Designing a minibinder against an archaeal Lrp/AsnC family regulator

A tryptophan on a helix marks this site on an Lrp/AsnC family transcriptional regulator from a Thermoprotei archaeon. Nearby runs a target strand, which pairs with the fourth strand of a 79-residue minibinder. Every structure and effect described here is computed, not measured.

Target: MSGKTLDKLDIRLLSELFKDSRTSFSKLSKILKVPRTTIINRVERLIKNGIVRKFTIIPGYQNLGYIFLAFVLVRVRRGGGVRVSSTQVSLAKRILEESSMRENLPWVEEAHIITGEYDILLKVRAKNWEEISRFLIEYLAGLEEVEHTNTLLCLLTVDEQRTPPLARDFEKR

Starting binder: MSVRVLDRFEVTRRGETLTLEIRQDDDGVPYLVVRFRDASGKEYSDRVYIAAGSARADSKRDAAAALYELAKAIVEARQ

Structure prediction before any mutation:
Amino acid sequence: MSGKTLDKLDIRLLSELFKDSRTSFSKLSKILKVPRTTIINRVERLIKNGIVRKFTIIPGYQNLGYIFLAFVLVRVRRGGGVRVSSTQVSLAKRILEESSMRENLPWVEEAHIITGEYDILLKVRAKNWEEISRFLIEYLAGLEEVEHTNTLLCLLTVDEQRTPPLARDFEKR
Amino acid sequence: MSVRVLDRFEVTRRGETLTLEIRQDDDGVPYLVVRFRDASGKEYSDRVYIAAGSARADSKRDAAAALYELAKAIVEARQ
């Protein structure tokens, strides 16, 4: 019943999967020095418990045409029957859904509810300036809930999709 | 704190007003201010910056050029 506590083997297994999730169970068995069936059972449990949510790929976004990256901070209007906390979450969900459905809008990859002057942080990938323009002037400008935004164009991604330092954190216990 | 306006564009269409200003902050960093007022009088604004982590993103000229490209795209979308 208690929340699943990761042990040393779990941490080592996750570390290998972070390096290459296509590593075979036979190879993992050799690397981690445990039986293959143990590897299979551990991976199954990590998935069932939600530690591993899915296996997927990280594409070369520029090679798919997503040559622009922007972070958009959204300030939600106060008053006028709009409830800030519930409106923020529902607005963020709507933005995620609609940006995936409408032609010529950029892809909103992530949306986060944040504290401070702004309410929502969006991570946005676009194929051209026209998509960015439509997002700002046609889409965001048309949302009743949006007061103003601050757009941070990212010219260089130094790194992203890094893995957590699980071994370091485990040893601190 | 002083703000310098490098350029300004305005497009009016069907009672809607779009104002674009390319500005420069006290540190010489360019940014784009977008202001939009629809026919009902509802206002929206955005400020577009080149990200602060772009110390190697070159000269202020390159940043300004990118903002001009975006401004051009915005004007073209309204025509």

Replacements are always in the binder, and each design is built on and compared with the running best. Arg77 and all residues numbered above 100 belong to the target.

1. Problem: What is the predicted effect on binding of changing valine 48 to leucine, in the fourth strand? Solution: Negative. Val48 rests against Thr151 and Leu153, whereas the leucine design finds no reliable binding position. The longer side chain may fit poorly between the paired strands.

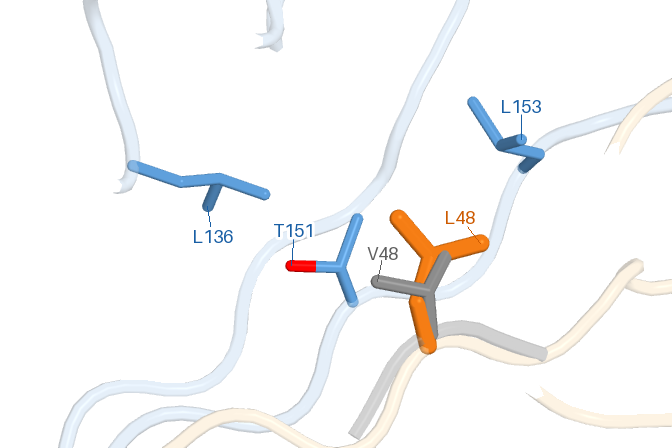
Valine 48 to leucine near Leu136, Thr151 and Leu153, with the old side chain gray, the new one orange and target residues blue. In every panel, a dashed line is a polar contact in that particular model; some don't hold up in repeat predictions, and the text doesn't count them.

2. Problem: Is serine 54 to tyrosine, in a loop, tolerated without loss of predicted affinity? Solution: Yes, with little change. Ser54 has no lasting contact with the target. Tyrosine reaches Leu155, but this peripheral contact seems to add little, and serine stays.

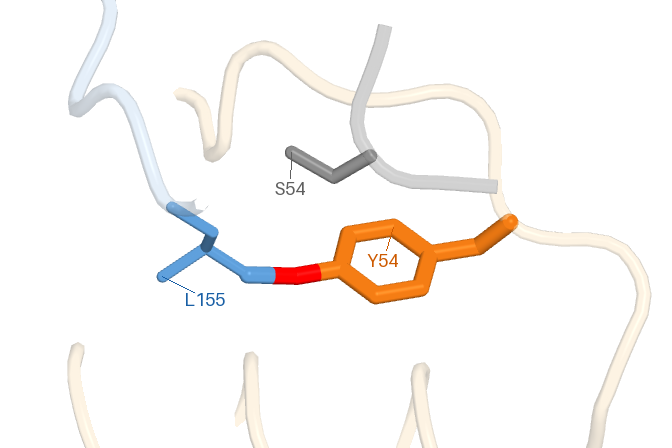
Serine 54 to tyrosine near Leu155, with the old binder overlaid on the new pose.

3. Problem: Is alanine 51 to leucine, in a loop, expected to let the binder engage more strongly? Solution: No, about as strongly. Both residues form a backbone hydrogen bond with Leu153. Leucine also touches Leu152, without evident benefit, so alanine stays.

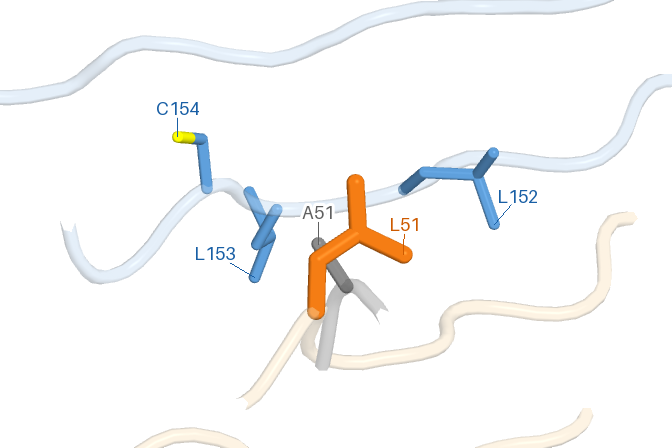
Alanine 51 to leucine near Leu152, Leu153 and Cys154.

4. Problem: If we change tyrosine 49 to aspartate, in the fourth strand, do we lose predicted affinity? Solution: No, we gain it. Aspartate keeps the backbone bonds to Thr151 and Leu153 and the contact with Leu152, and hydrogen-bonds to Asn150 where the ring only leaned on it. Binder Ser45 also gains bonds to Glu147 and His148, so better strand pairing may contribute. This becomes the running best.

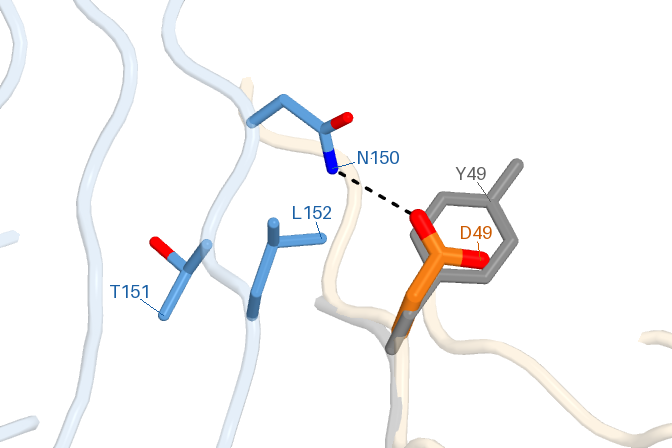
Tyrosine 49 to aspartate near Asn150, Thr151 and Leu152.

5. Problem: How does aspartate 46 to glutamate, in the fourth strand, affect the computed favourability of binding? Solution: It goes down. Both acids touch Leu136 and hydrogen-bond to Thr149 and Thr151, although binder Arg78 loses contact with Ile137. The local contacts do not explain the decline; the extra length may strain the fit.

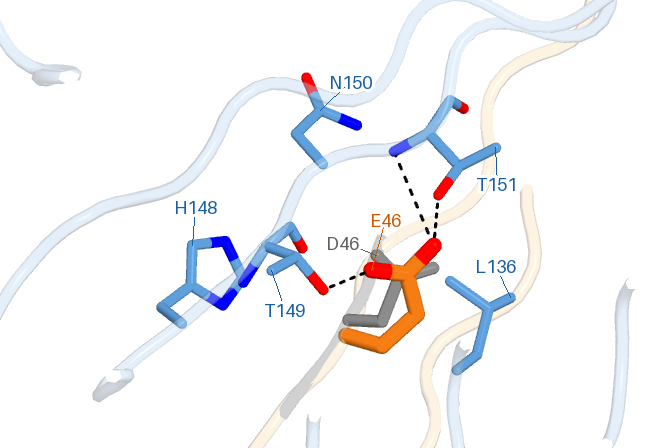
Aspartate 46 to glutamate near Leu136, Thr149 and Thr151.

6. Problem: What is the predicted effect of aspartate 46 to glutamine? Solution: Strongly negative. Aspartate's bonds to Thr149 and Thr151 give way to a complex that cannot be modelled with confidence. Glutamine is as long as glutamate but neutral, suggesting that both shortness and charge matter here.

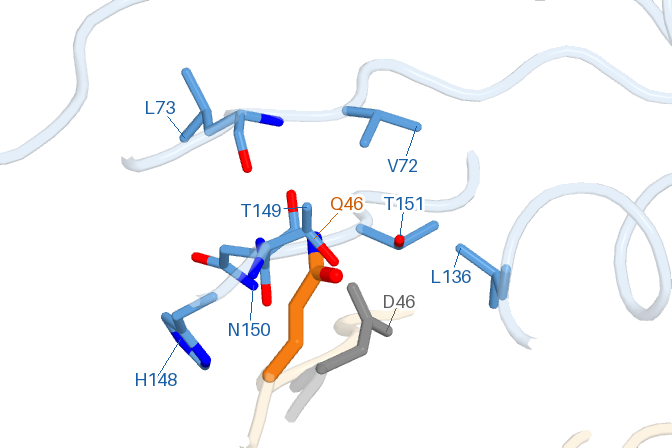
Aspartate 46 to glutamine near Leu136, Thr149 and Thr151, with the variant overlaid on the earlier design's pose.

7. Problem: Is alanine 77 to isoleucine, in the binder's helix, tolerated without loss of predicted affinity? Solution: Yes, and it even improves. Alanine only grazes Ser133 and Glu138, while isoleucine settles against both, plus Arg134 and Ile137. It probably fills a gap between the two proteins' helices. This is the new running best.

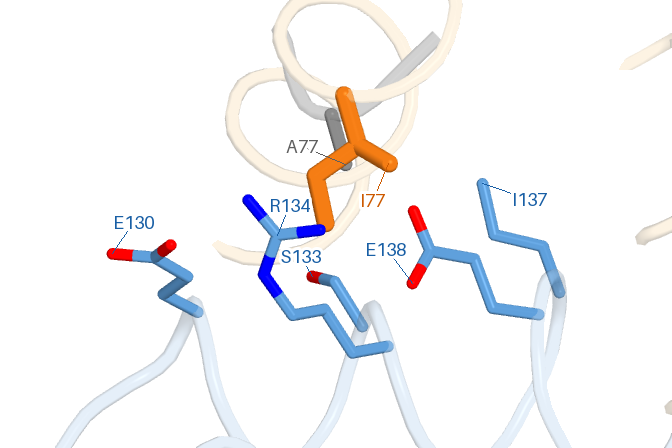
Alanine 77 to isoleucine near Ser133, Arg134, Ile137 and Glu138.

8. Problem: Is tyrosine 44 to leucine, in the fourth strand, expected to strengthen engagement? Solution: No, it weakens it greatly. Tyr44 lies against Leu140, Ala141, Val146 and Thr149, and hydrogen-bonds to that threonine. Leucine keeps only Ala141. Although hydrophobic, it apparently lacks the reach to fill this patch, and it has no hydroxyl.

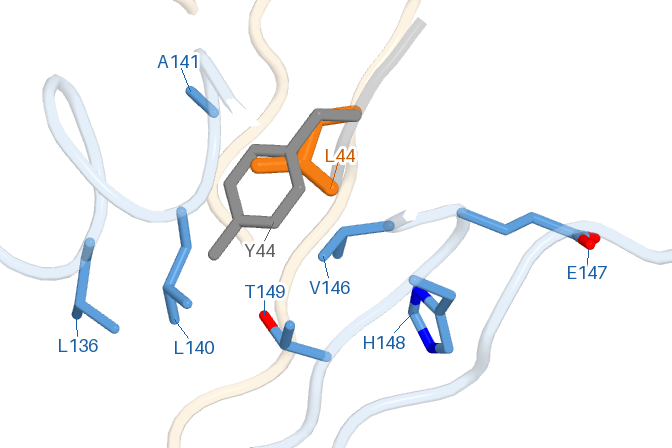
Tyrosine 44 to leucine near Leu140, Ala141, Val146 and Thr149.

9. Problem: If we change aspartate 49 to arginine and isoleucine 77 to alanine, do we lose predicted affinity? Solution: Yes, it falls. Arginine keeps the backbone bonds and the Leu152 contact, but alanine gives up the close helix packing, and binder Ser45 loses its bonds to Glu147 and His148. Undoing the isoleucine gain could account for the fall, so arginine's own effect is unknown.

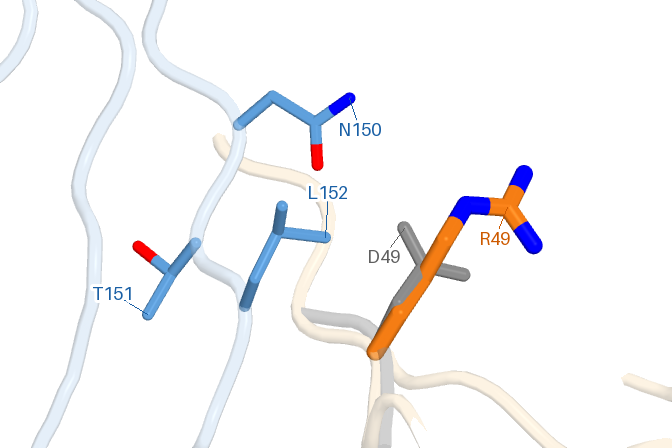
Aspartate 49 to arginine near Asn150, Thr151 and Leu152.

10. Problem: How does valine 48 to asparagine affect the computed favourability of binding? Solution: It drops sharply. Asparagine still touches Thr151 but loses Leu153. Together with the leucine result, this suggests a need for a compact, nonpolar side chain, ideally one with valine's strand-favoring branched shape.

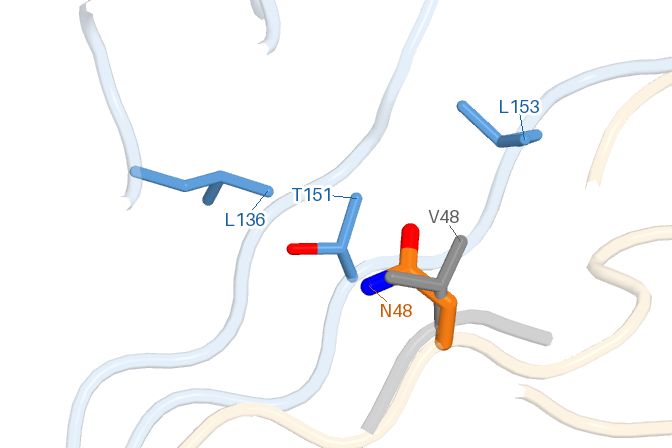
Valine 48 to asparagine near Leu136, Thr151 and Leu153.

11. Problem: What is the predicted effect of aspartate 49 to glutamate together with isoleucine 74 to methionine, in the helix? Solution: Positive. Glutamate preserves aspartate's backbone bonds and Leu152 contact. Flexible methionine keeps Ser133 and Ile137 and also reaches Leu136, while binder Tyr44 gains Leu136 and binder Leu18 gains Ile137. Fuller hydrophobic packing may help, but neither replacement can be credited alone. Both enter the running best.

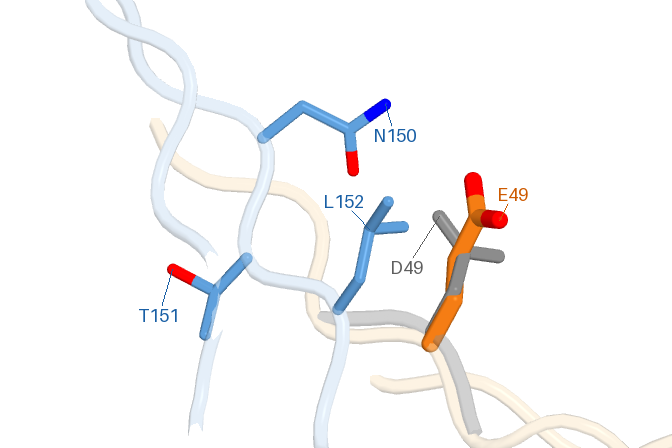
Aspartate 49 to glutamate near Asn150, Thr151 and Leu152.

12. Problem: Is tyrosine 44 to histidine tolerated without loss of predicted affinity? Solution: No, some is lost. Histidine touches Ala141, His148 and Thr149, but gives up Leu136, Leu140, Val146 and the hydrogen bond to Thr149. The smaller, more polar ring seems to cover the patch poorly, and a new salt bridge from binder Lys42 to Glu144 does not make up the loss.

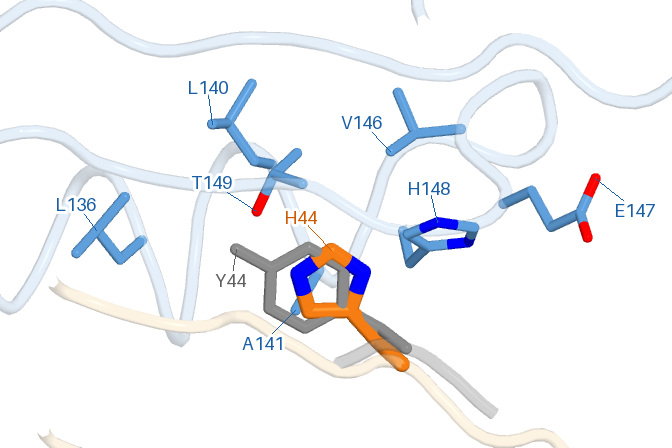
Tyrosine 44 to histidine near Leu136, Leu140, Ala141, Val146, His148 and Thr149.

13. Problem: Is methionine 74 to leucine expected to let the binder engage more strongly? Solution: No, about as strongly. Leucine keeps Ser133 and Ile137 and adds a backbone hydrogen bond to Ser133, but no longer reaches Leu136. That contact therefore seems dispensable here. Methionine stays.

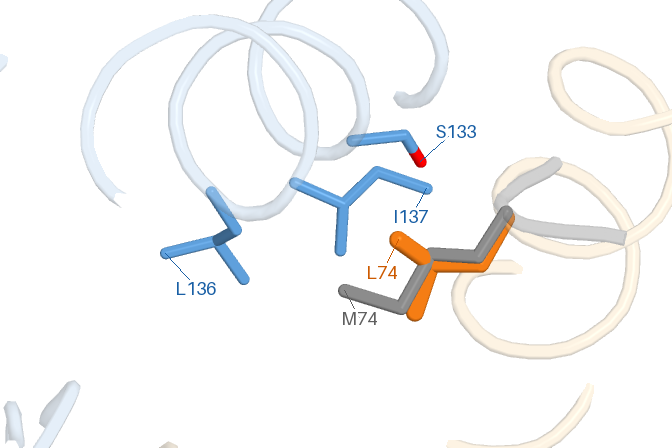
Methionine 74 to leucine near Ser133, Leu136 and Ile137.

14. Problem: If we change isoleucine 50 to methionine, just beyond the fourth strand, do we lose predicted affinity? Solution: No, it holds about level. Both touch Leu153, and methionine extends to Leu155. As with tyrosine at binder position 54, reaching this loop residue brings no clear gain, so isoleucine stays.

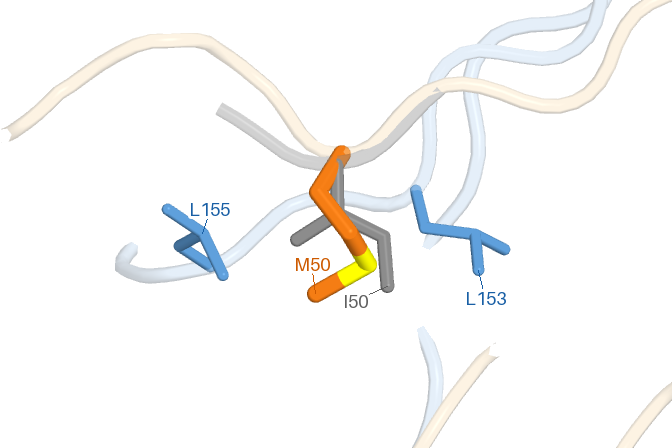
Isoleucine 50 to methionine near Leu153 and Leu155.

15. Problem: How does phenylalanine 36 to methionine, in the third strand, affect the computed favourability of binding? Solution: It is essentially unaffected. Phenylalanine touches Ala141, and methionine touches Ile137 instead. One hydrophobic contact appears to substitute for the other, and phenylalanine stays.

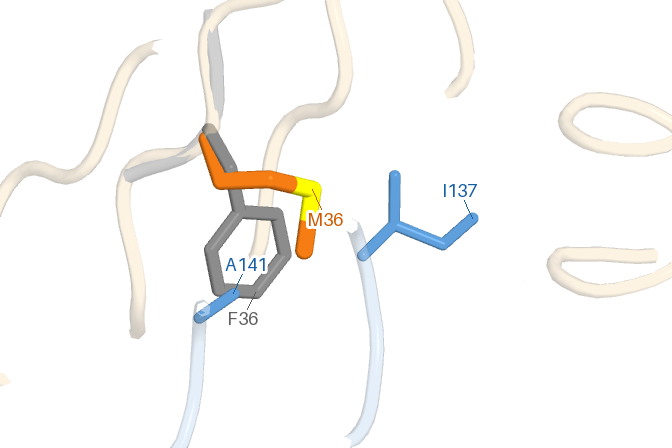
Phenylalanine 36 to methionine near Ile137 and Ala141.

16. Problem: What is the predicted effect of alanine 51 to leucine on the current running best? Solution: Neutral. Alanine now only brushes Leu153 and Leu155. Leucine restores the backbone bond to Leu153 and touches Leu152, yet these contacts at the edge again seem to count for little. Alanine stays.

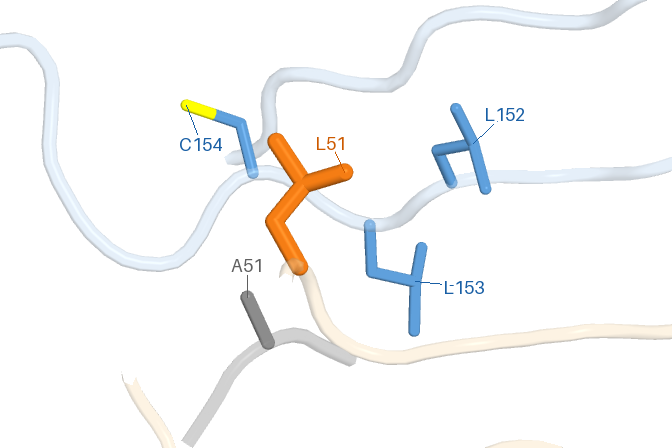
Alanine 51 to leucine near Leu152, Leu153 and Cys154.

17. Problem: Is tyrosine 44 to glutamate tolerated without loss of predicted affinity? Solution: No, the loss is large. Glutamate abandons the hydrophobic patch and Thr149 for a salt bridge with the target's Arg77, and the binder shifts position. A charge is costly to bury among nonpolar residues, and the ion pair apparently cannot replace the ring's packing.

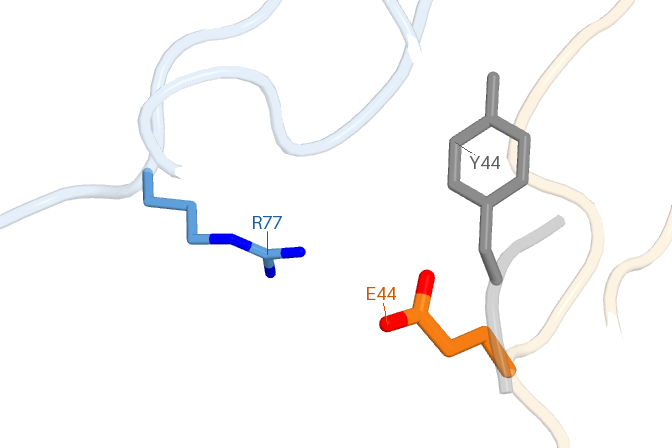
Tyrosine 44 to glutamate near the target's Arg77, with the old binder overlaid on the new pose.

The overall best is design 11, which carries tyrosine 49 to glutamate, isoleucine 74 to methionine and alanine 77 to isoleucine. It is predicted to bind far better than the starting binder, with a confidently modelled interface.

Final binder: MSVRVLDRFEVTRRGETLTLEIRQDDDGVPYLVVRFRDASGKEYSDRVEIAAGSARADSKRDAAAALYELAKAMVEIRQ

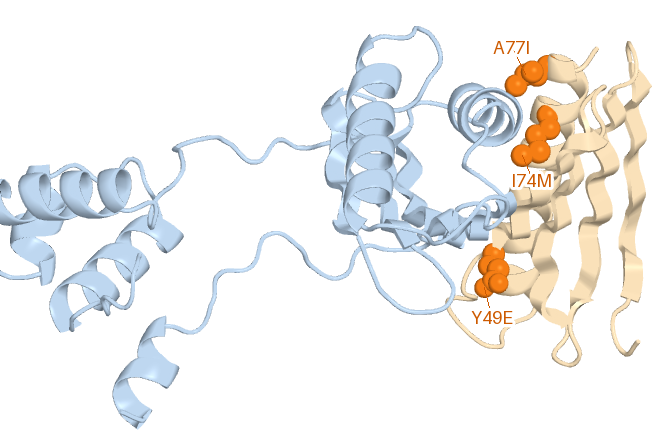
The final complex, with the target pale blue, the binder pale orange and side chains that differ from the start as orange spheres.

The predictions favor a binder strand paired with the target from Glu147 to Leu153. It needs tyrosine at 44 to cover the hydrophobic patch and bond to Thr149, aspartate at 46 to bond to Thr149 and Thr151, and valine at 48 against Leu153. An acidic residue suits position 49, although glutamate is tested only alongside another replacement.

On the binder's helix, they favor isoleucine at 77 and methionine or leucine at 74, both against Ser133 and Ile137. Binder Ala66, Glu69, Leu70 and Ala73 cover Trp129 but remain untested. Extra bulk at 50, 51 or 54 brings little, and 36 accepts phenylalanine or methionine. The changes to avoid, by these predictions, are smaller or charged residues at 44, longer ones at 46, and larger or polar ones at 48.